# Shaping a minibinder against a viral A-type inclusion protein

The target was a protein from Chitinophagaceae annotated as a viral A-type inclusion protein, possibly just one domain of it. Its site was mostly helical, with methionines and charged residues lying beside a short loop.

Target sequence: MIKTIASLAVISMMVLACNNAQDNAAERKDGYSTAPKTETDSLYHQVMDGHDVGMAKMGALKKYNGVVQSKIDSTQKLPAAKQDKAYLQEVMTLQQQLINAEKGMNEWMEGFNLDSASGPTASISYLKSELQKVTIVRDNILNSLSKADSLLKK

Starting minibinder, 65 residues: MSPEVRRALEEVRAYVARERRRSPRNVAPLEAMERAIERSEDPDEGLFAYELFLAYRERRERRAA

Computed backbone of the complex, before any changes:
Amino acid sequence: MIKTIASLAVISMMVLACNNAQDNAAERKDGYSTAPKTETDSLYHQVMDGHDVGMAKMGALKKYNGVVQSKIDSTQKLPAAKQDKAYLQEVMTLQQQLINAEKGMNEWMEGFNLDSASGPTASISYLKSELQKVTIVRDNILNSLSKADSLLKK
Amino acid sequence: MSPEVRRALEEVRAYVARERRRSPRNVAPLEAMERAIERSEDPDEGLFAYELFLAYRERRERRAA
């Protein structure tokens, strides 16, 4: 009986500690710990890593959008008989890919809301879903940049 | 680091610190933009990440209203 009551009190204290950890998030060191301590922490870290890879490339997306527009403009200034129409179509398709890749990152960031998931089980499910989404966003960015490297730097 | 990027980073860090307290589980996008500014290789990349932060913050605050 007394041991059972002590166990309940320990559980209550752990709940308060979780609330205090959330309340003290602004006082933690910037960045993340070197190792995750729970499955939720591990998934959050993986989501952050996927997001970070994509974010690091957003500057390159912006630069290539400028290059793409310049290539379209230069081609369209030529006499019609001198325009490489297959090239023009490839560059216009790439332009849309770059625009969609940037949009995908912005939309993912706007939609990310871990507070929509209550408790550890829902948080794990939410983060697994968001990891799949952010991986697609990252890959779309990287693939569009790879296509840009191939098409525009030649 | 350019003075413009340094000022942008200081503003972003202050906002991220406040949001870590208010909504600690929803700071990942803010922290990623902070890192992108901090780790930028040239001022134009850092200032572009700051532009993304400003647009995101505006939308985030509209959602909270």
């Amino acid at each position: 009986m007394i041991k059972t009551i002590a166990s309940l009190a320990v559980i209550s204290m752990m709940v308060l500690a979780c609330n205090n950890a959330q309340d003290n998030a602004a006082e933690r060191k910037d960045g993340y710990s070197t190792a995750p301590k729970t499955e939720t922490d591990s998934l959050y870290h993986q989501v952050m890593d996927g997001h970070d890879v994509g974010m690091a490339k957003m500057g390159a997306l912006k630069k290539y959008n400028g290059v793409v527009q310049s290539k379209i403009d230069s081609t369209q200034k030529l006499p019609a008989a001198k325009q490489d129409k297959a090239y023009l179509q490839e560059v216009m398709t790439l332009q849309q890919q770059l625009i969609n890749a940037e949009k995908g990152m912005n939309e993912w960031m706007e939609g990310f809301n871990l507070d929509s998931a209550s408790g550890p089980t829902a948080s794990i499910s939410y983060l697994k879903s968001e990891l799949q989404k952010v991986t697609i966003v990252r890959d779309n960015i990287l693939n569009s940049l790879s296509k840009a490297d191939s098409l525009l730097k030649k | 680091m350019s003075p413009e990027v340094r000022r942008a980073l200081e503003e972003v860090r202050a906002y991220v610190a406040r949001e870590r307290r208010r909504s600690p589980r929803n700071v990942a996008p803010l922290e990623a933009m902070e890192r992108a500014i901090e780790r930028s290789e040239d001022p134009d990349e850092g200032l572009f990440a700051y532009e993304l932060f400003l647009a995101y913050r505006e939308r985030r605050e509209r959602r909270a209203a």

All structures were computed, and each change in binding reflects how a model judged the variant's predicted interface, not a measurement. Every step mutated the reference, meaning the best design so far. Mutations always refer to the binder.

## The binder's loop and helix 3

Step 1 combined R25P, A28Y and Y56Q, and predicted affinity was far lower. In the reference, binder R25 lay against target L114 and hydrogen-bonded to S123 and the A117 backbone, while A28 met target Y44 and Y56 touched M109 and E110. Proline cannot supply arginine's hydrogen bonds, but the variant could not be placed reliably, leaving the cause open.

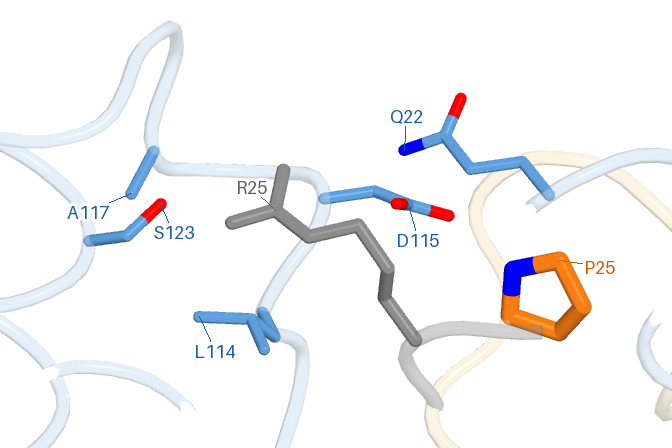
R25P overlaid on the earlier pose near target L114, D115, A117 and S123, with the old side chain gray, the new one orange and target residues blue. The close-ups each come from a single predicted structure, whose polar contacts are dashed; the text goes by what most predictions agree on, which may be fewer bonds.

Step 2, L52Q with Y56H, scored far below the reference. Binder residue 52 traded packing against target M55 and M58 for a hydrogen bond to E102, and H56 kept M109 but lost E110. Either change may have weakened the cover over these methionines.

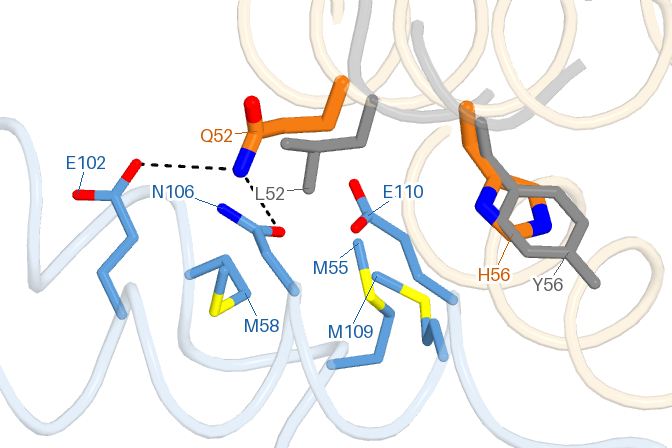
L52Q and Y56H with target M55, M58, E102, M109 and E110.

With R25S and F48I, step 3 was predicted to bind much worse. Serine bonded to target D115 in place of arginine's wider network, and neighboring binder N26 lost its hydrogen bonds to N113, L114 and D115. I48 touched target G59 and K62 but left M58. The two loop residues may work as a unit, although F48I could share the blame.

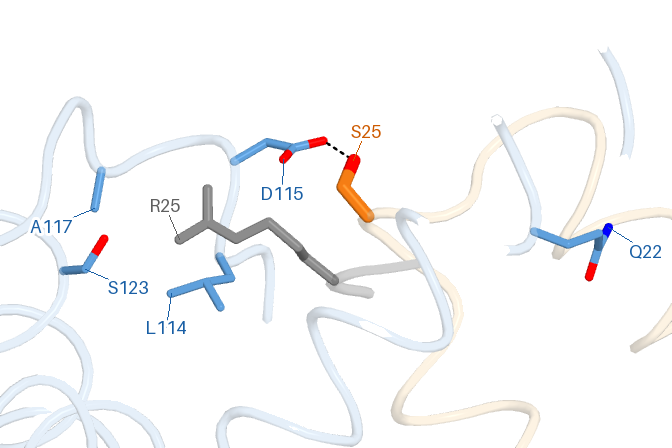
R25S with target L114, D115, A117 and S123.

Step 4 introduced N26Y, A32R and L52E, and scored far lower. No dependable pose emerged. The mutations removed an amide that bonded to the target loop and placed charges where the binder had touched target H51, M55 and M58, all plausible costs.

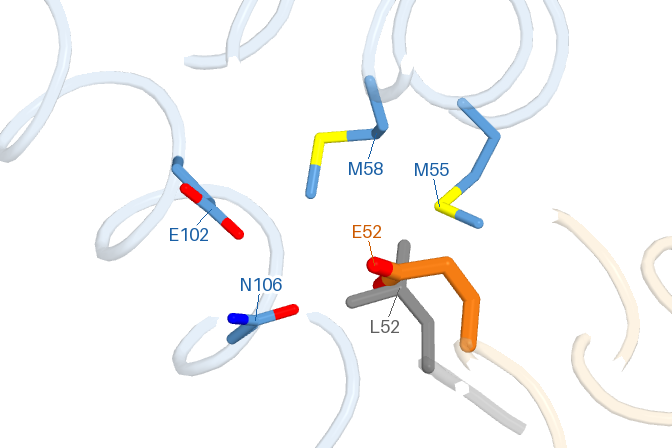
L52E with target M55, M58, E102 and N106.

## The helices facing the methionines

Predicted affinity was lower in step 5, with E34M and A36F. Binder position 34 had no stable contact either way. F36 kept alanine's contact with target M55 and added A56, while binder P29 gained M48, H51 and W108. These added contacts did not explain the decline.

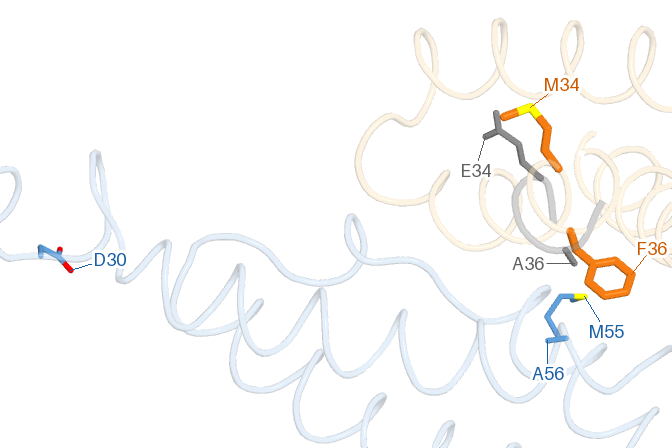
A36F and E34M with target D30, M55 and A56.

Step 6 tried R20Y, P29R and E51P, which scored far below the reference. Binder R20 and E51 had made little or no contact, whereas P29 had rested on target M109 and F112. The new arrangement was uncertain, but a charge on that nonpolar patch or a proline within helix 3 could have been disruptive.

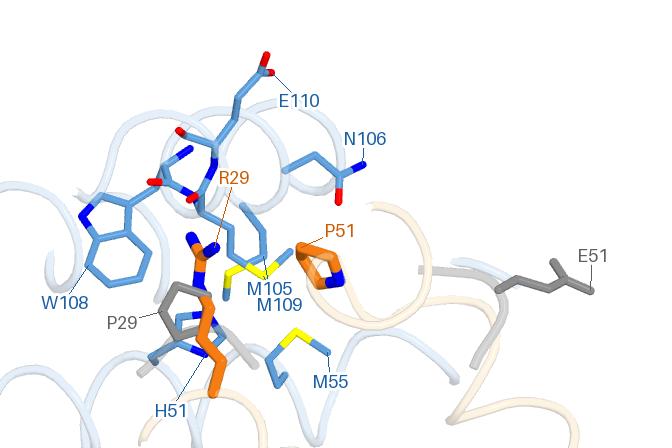
P29R and E51P overlaid on the earlier pose near target H51, M55, W108 and M109.

Step 7 paired R35F with L52W and was predicted to bind better, becoming the reference. Leucine had reached only target M55 and M58. In a shifted pose, tryptophan also covered K62, E102, M105, N106 and M109 and hydrogen-bonded to N106. Binder F35 gave up a salt bridge to target D52 and found no lasting partner, so the broad indole ring was the likelier source of the gain.

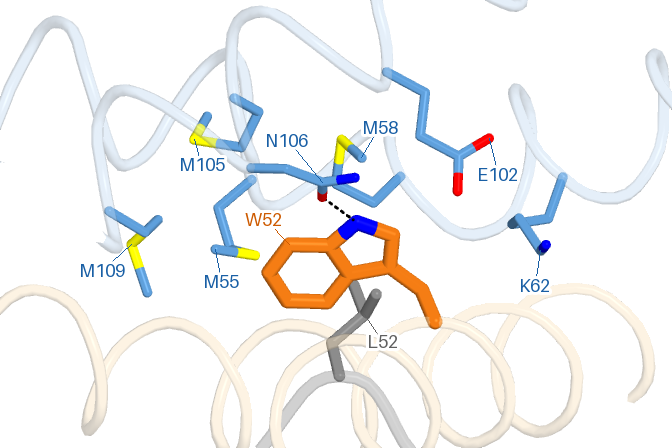
L52W with target M55, M58, K62, E102, M105, N106 and M109.

In step 8, A32Y, F35G and R39E gave a much lower predicted affinity. Where alanine had touched target M55, binder Y32 spanned H51, D52 and M55 and bonded to the A56 backbone. The pose moved, and binder P29 lost target W108, M109 and F112. Positions 35 and 39 stayed out of steady contact, so any effect of theirs was probably through helix stability or charge.

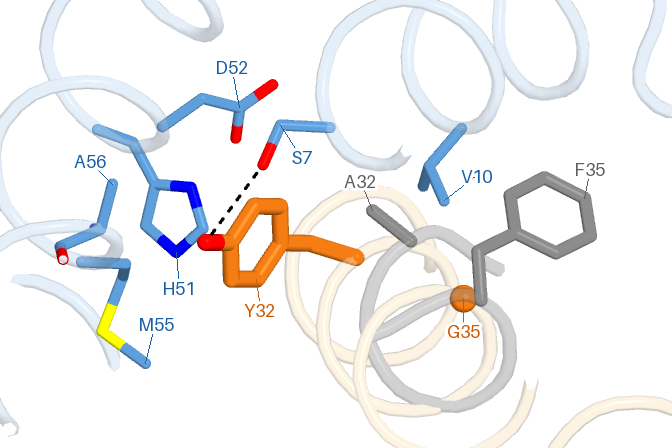
A32Y and F35G near target H51, D52, M55 and A56, with the old binder overlaid on the new pose.

Step 9 combined A28G with A32Y, scored above the reference and replaced it. Binder Y32 made the same contacts as in step 8, and P29 lost the same ones, so those changes alone could not explain that step's drop. Binder residue 28 exchanged packing on target Y44 and M48 for a backbone hydrogen bond to Y44. Removing its methyl group may have let the helix settle around the larger tyrosine.

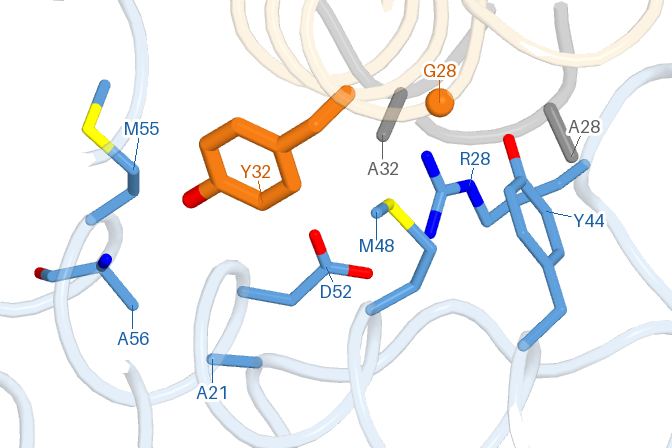
A32Y and A28G near target Y44, M48, D52, M55 and A56, with the old binder overlaid on the new pose.

Predicted affinity was higher in step 10, with F35G, E51A and W52Q, and all three were carried forward. Binder positions 35 and 51 had no steady partners before or after. Q52 only grazed target M55 and M58, surrendering tryptophan's broad footprint, while binder P29 regained M109 and M33 gained M55. Perhaps a smaller residue 52 let helix 2 sit better once Y32 was present. The result also cast suspicion on Y56H in step 2 and R39E in step 8, though the backgrounds differed.

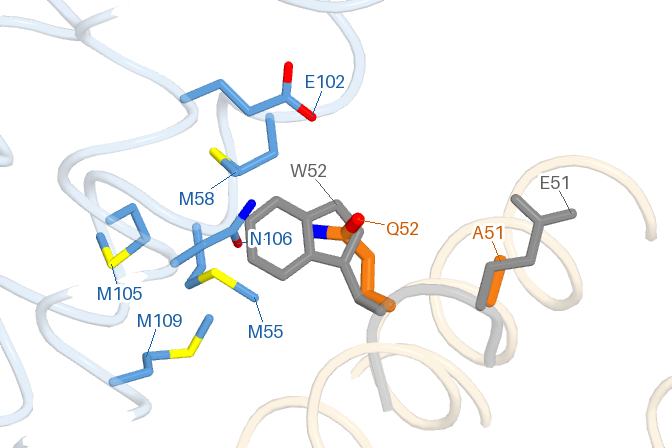
W52Q and E51A with target M55, M58, E102, M105, N106 and M109.

## Helix 2 and the loop before it

Step 11, with G28Y, Y32Q and R39D, was predicted to bind far worse. The model found no convincing placement. Tyrosine may have crowded the binder's close approach to target Y44, and glutamine lacked the ring that had covered H51, D52 and M55.

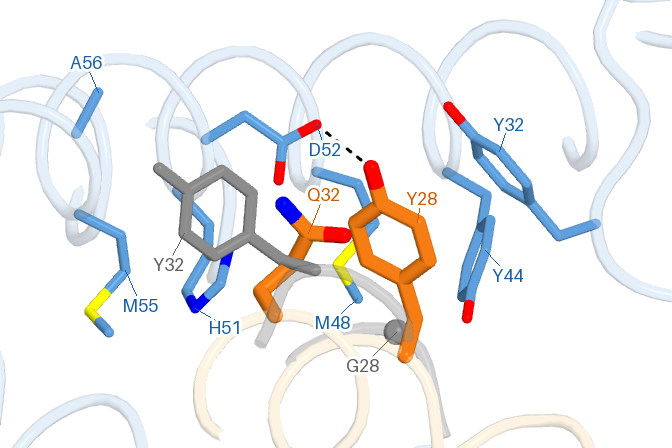
G28Y and Y32Q with target Y44, M48, H51, D52, M55 and A56.

S23N, P29F and Y32F together scored below the reference in step 12. Binder N23 lost serine's hydrogen bond to target D115. F32 kept the ring packing but had no hydroxyl for the A56 backbone, and binder R63 lost its salt bridge to E110. F29 added target W108 and F112, which apparently did not offset the polar losses.

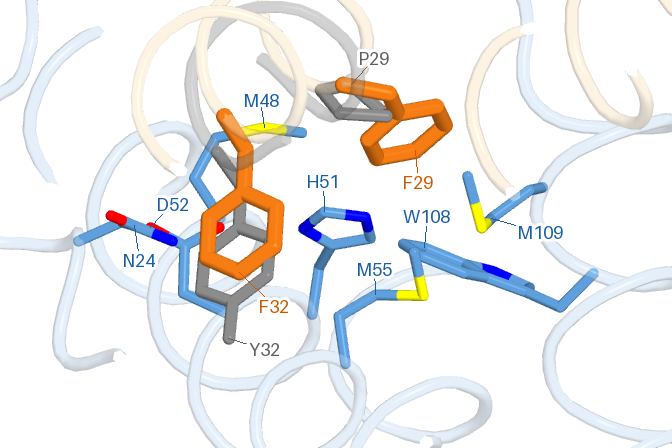
Y32F and P29F with target M48, H51, D52, M55, W108 and M109.

Step 13 made R25A and E31L, and predicted affinity was lower. The pose shifted, and alanine kept only the packing on target L114, losing the D115 salt bridge and the bonds to S123 and the loop backbone. Binder E31 had merely brushed target D30, and L31 had no regular partner, making the lost arginine the likelier cause.

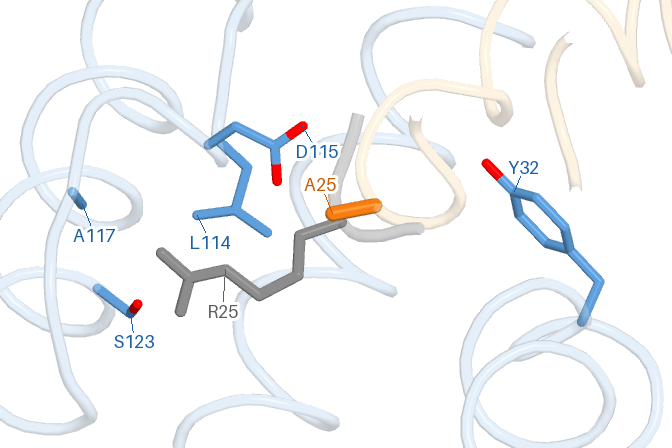
R25A with target L114, D115, A117 and S123.

Step 14, G28A with E31D, scored far below the reference. Alanine touched target M48 but lost glycine's backbone bond to Y44, which now bonded to binder R25. The salt bridge from binder R63 to target E110 also broke. This suggested little room at position 28 alongside Y32, although D31, without a stable contact, might have weakened the helix.

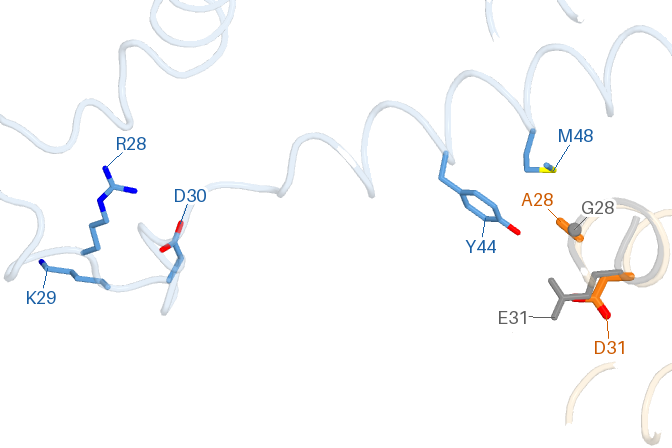
G28A and E31D with target D30, Y44 and M48.

For P29H and S40V in step 15, predicted affinity was much lower. Binder H29 kept target H51 and M109 but lost M48 as the pose moved, and position 40 stayed clear of steady contact. Despite new salt bridges elsewhere, a polar ring may have suited this spot less than compact proline.

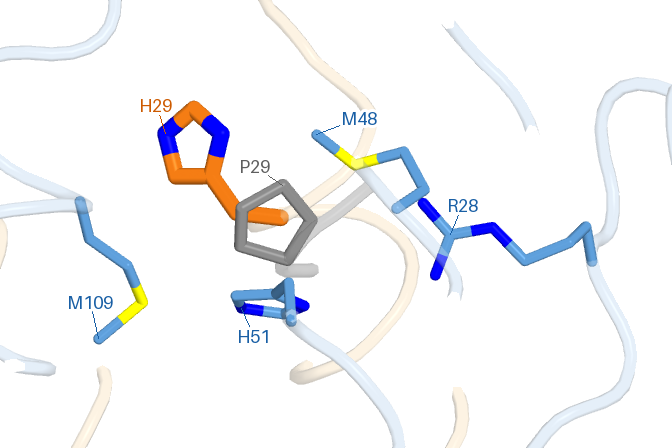
P29H with target M48, H51 and M109.

Step 16 brought R25I, P29Y and R39Y, and was predicted to bind far worse. Its pose was too uncertain to read. Isoleucine could not reproduce arginine's bonds to the target loop, and tyrosine may have been too bulky for proline's place against target M48, H51 and M109.

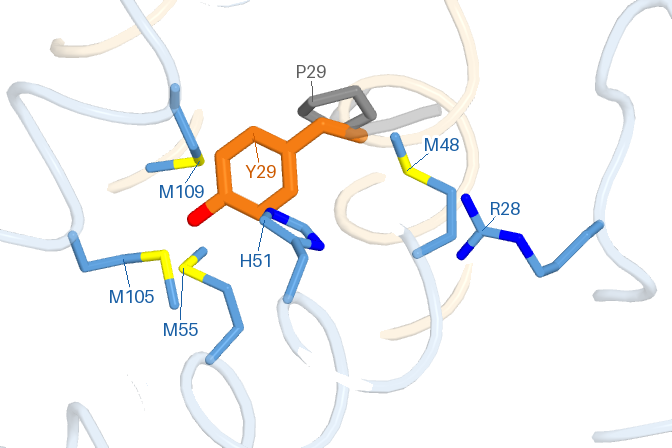
P29Y overlaid on the earlier pose near target M48, H51, M55 and M109.

## What the target asks of a binder

The best design came from step 10 and differed from the start by A28G, A32Y, R35G, E51A and L52Q. It had a confidently modelled interface and was predicted to bind far better than the starting minibinder.

Best sequence: MSPEVRRALEEVRAYVARERRRSPRNVGPLEYMEGAIERSEDPDEGLFAYAQFLAYRERRERRAA

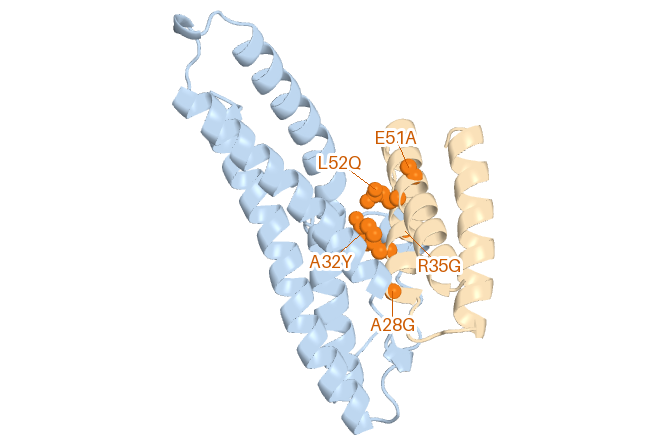
The whole final complex, with the target pale blue, the binder pale orange and side chains that differ from the start as orange spheres.

At the target loop around N113 to A117, the predictions favored hydrogen-bonding side chains: binder S23, N26 and especially R25, whose length and charge let it reach both D115 and S123.

On helix 2, they favored glycine at 28 against target Y44, proline at 29 against M48, H51 and M109, and tyrosine at 32, with its ring over H51, D52 and M55 and a hydrogen bond to the A56 backbone. Binder M33 added nonpolar packing on M55.

On helix 3, the preferred design kept aromatics at 48, against target M58, G59 and K62, and at 56, against M109, with R59 and R63 beside acidic E110. Position 52 depended on context, as tryptophan featured in an earlier gain but glutamine sufficed once G28 and Y32 were present.

The predictions argued against replacing R25 or P29, enlarging G28, or removing the ring or hydroxyl of Y32. Changes to Y56 and R39 also appeared only in much lower-scoring variants. Because every mutation came with others, these preferences remain inferences, but extra contacts alone did not reliably raise predicted affinity.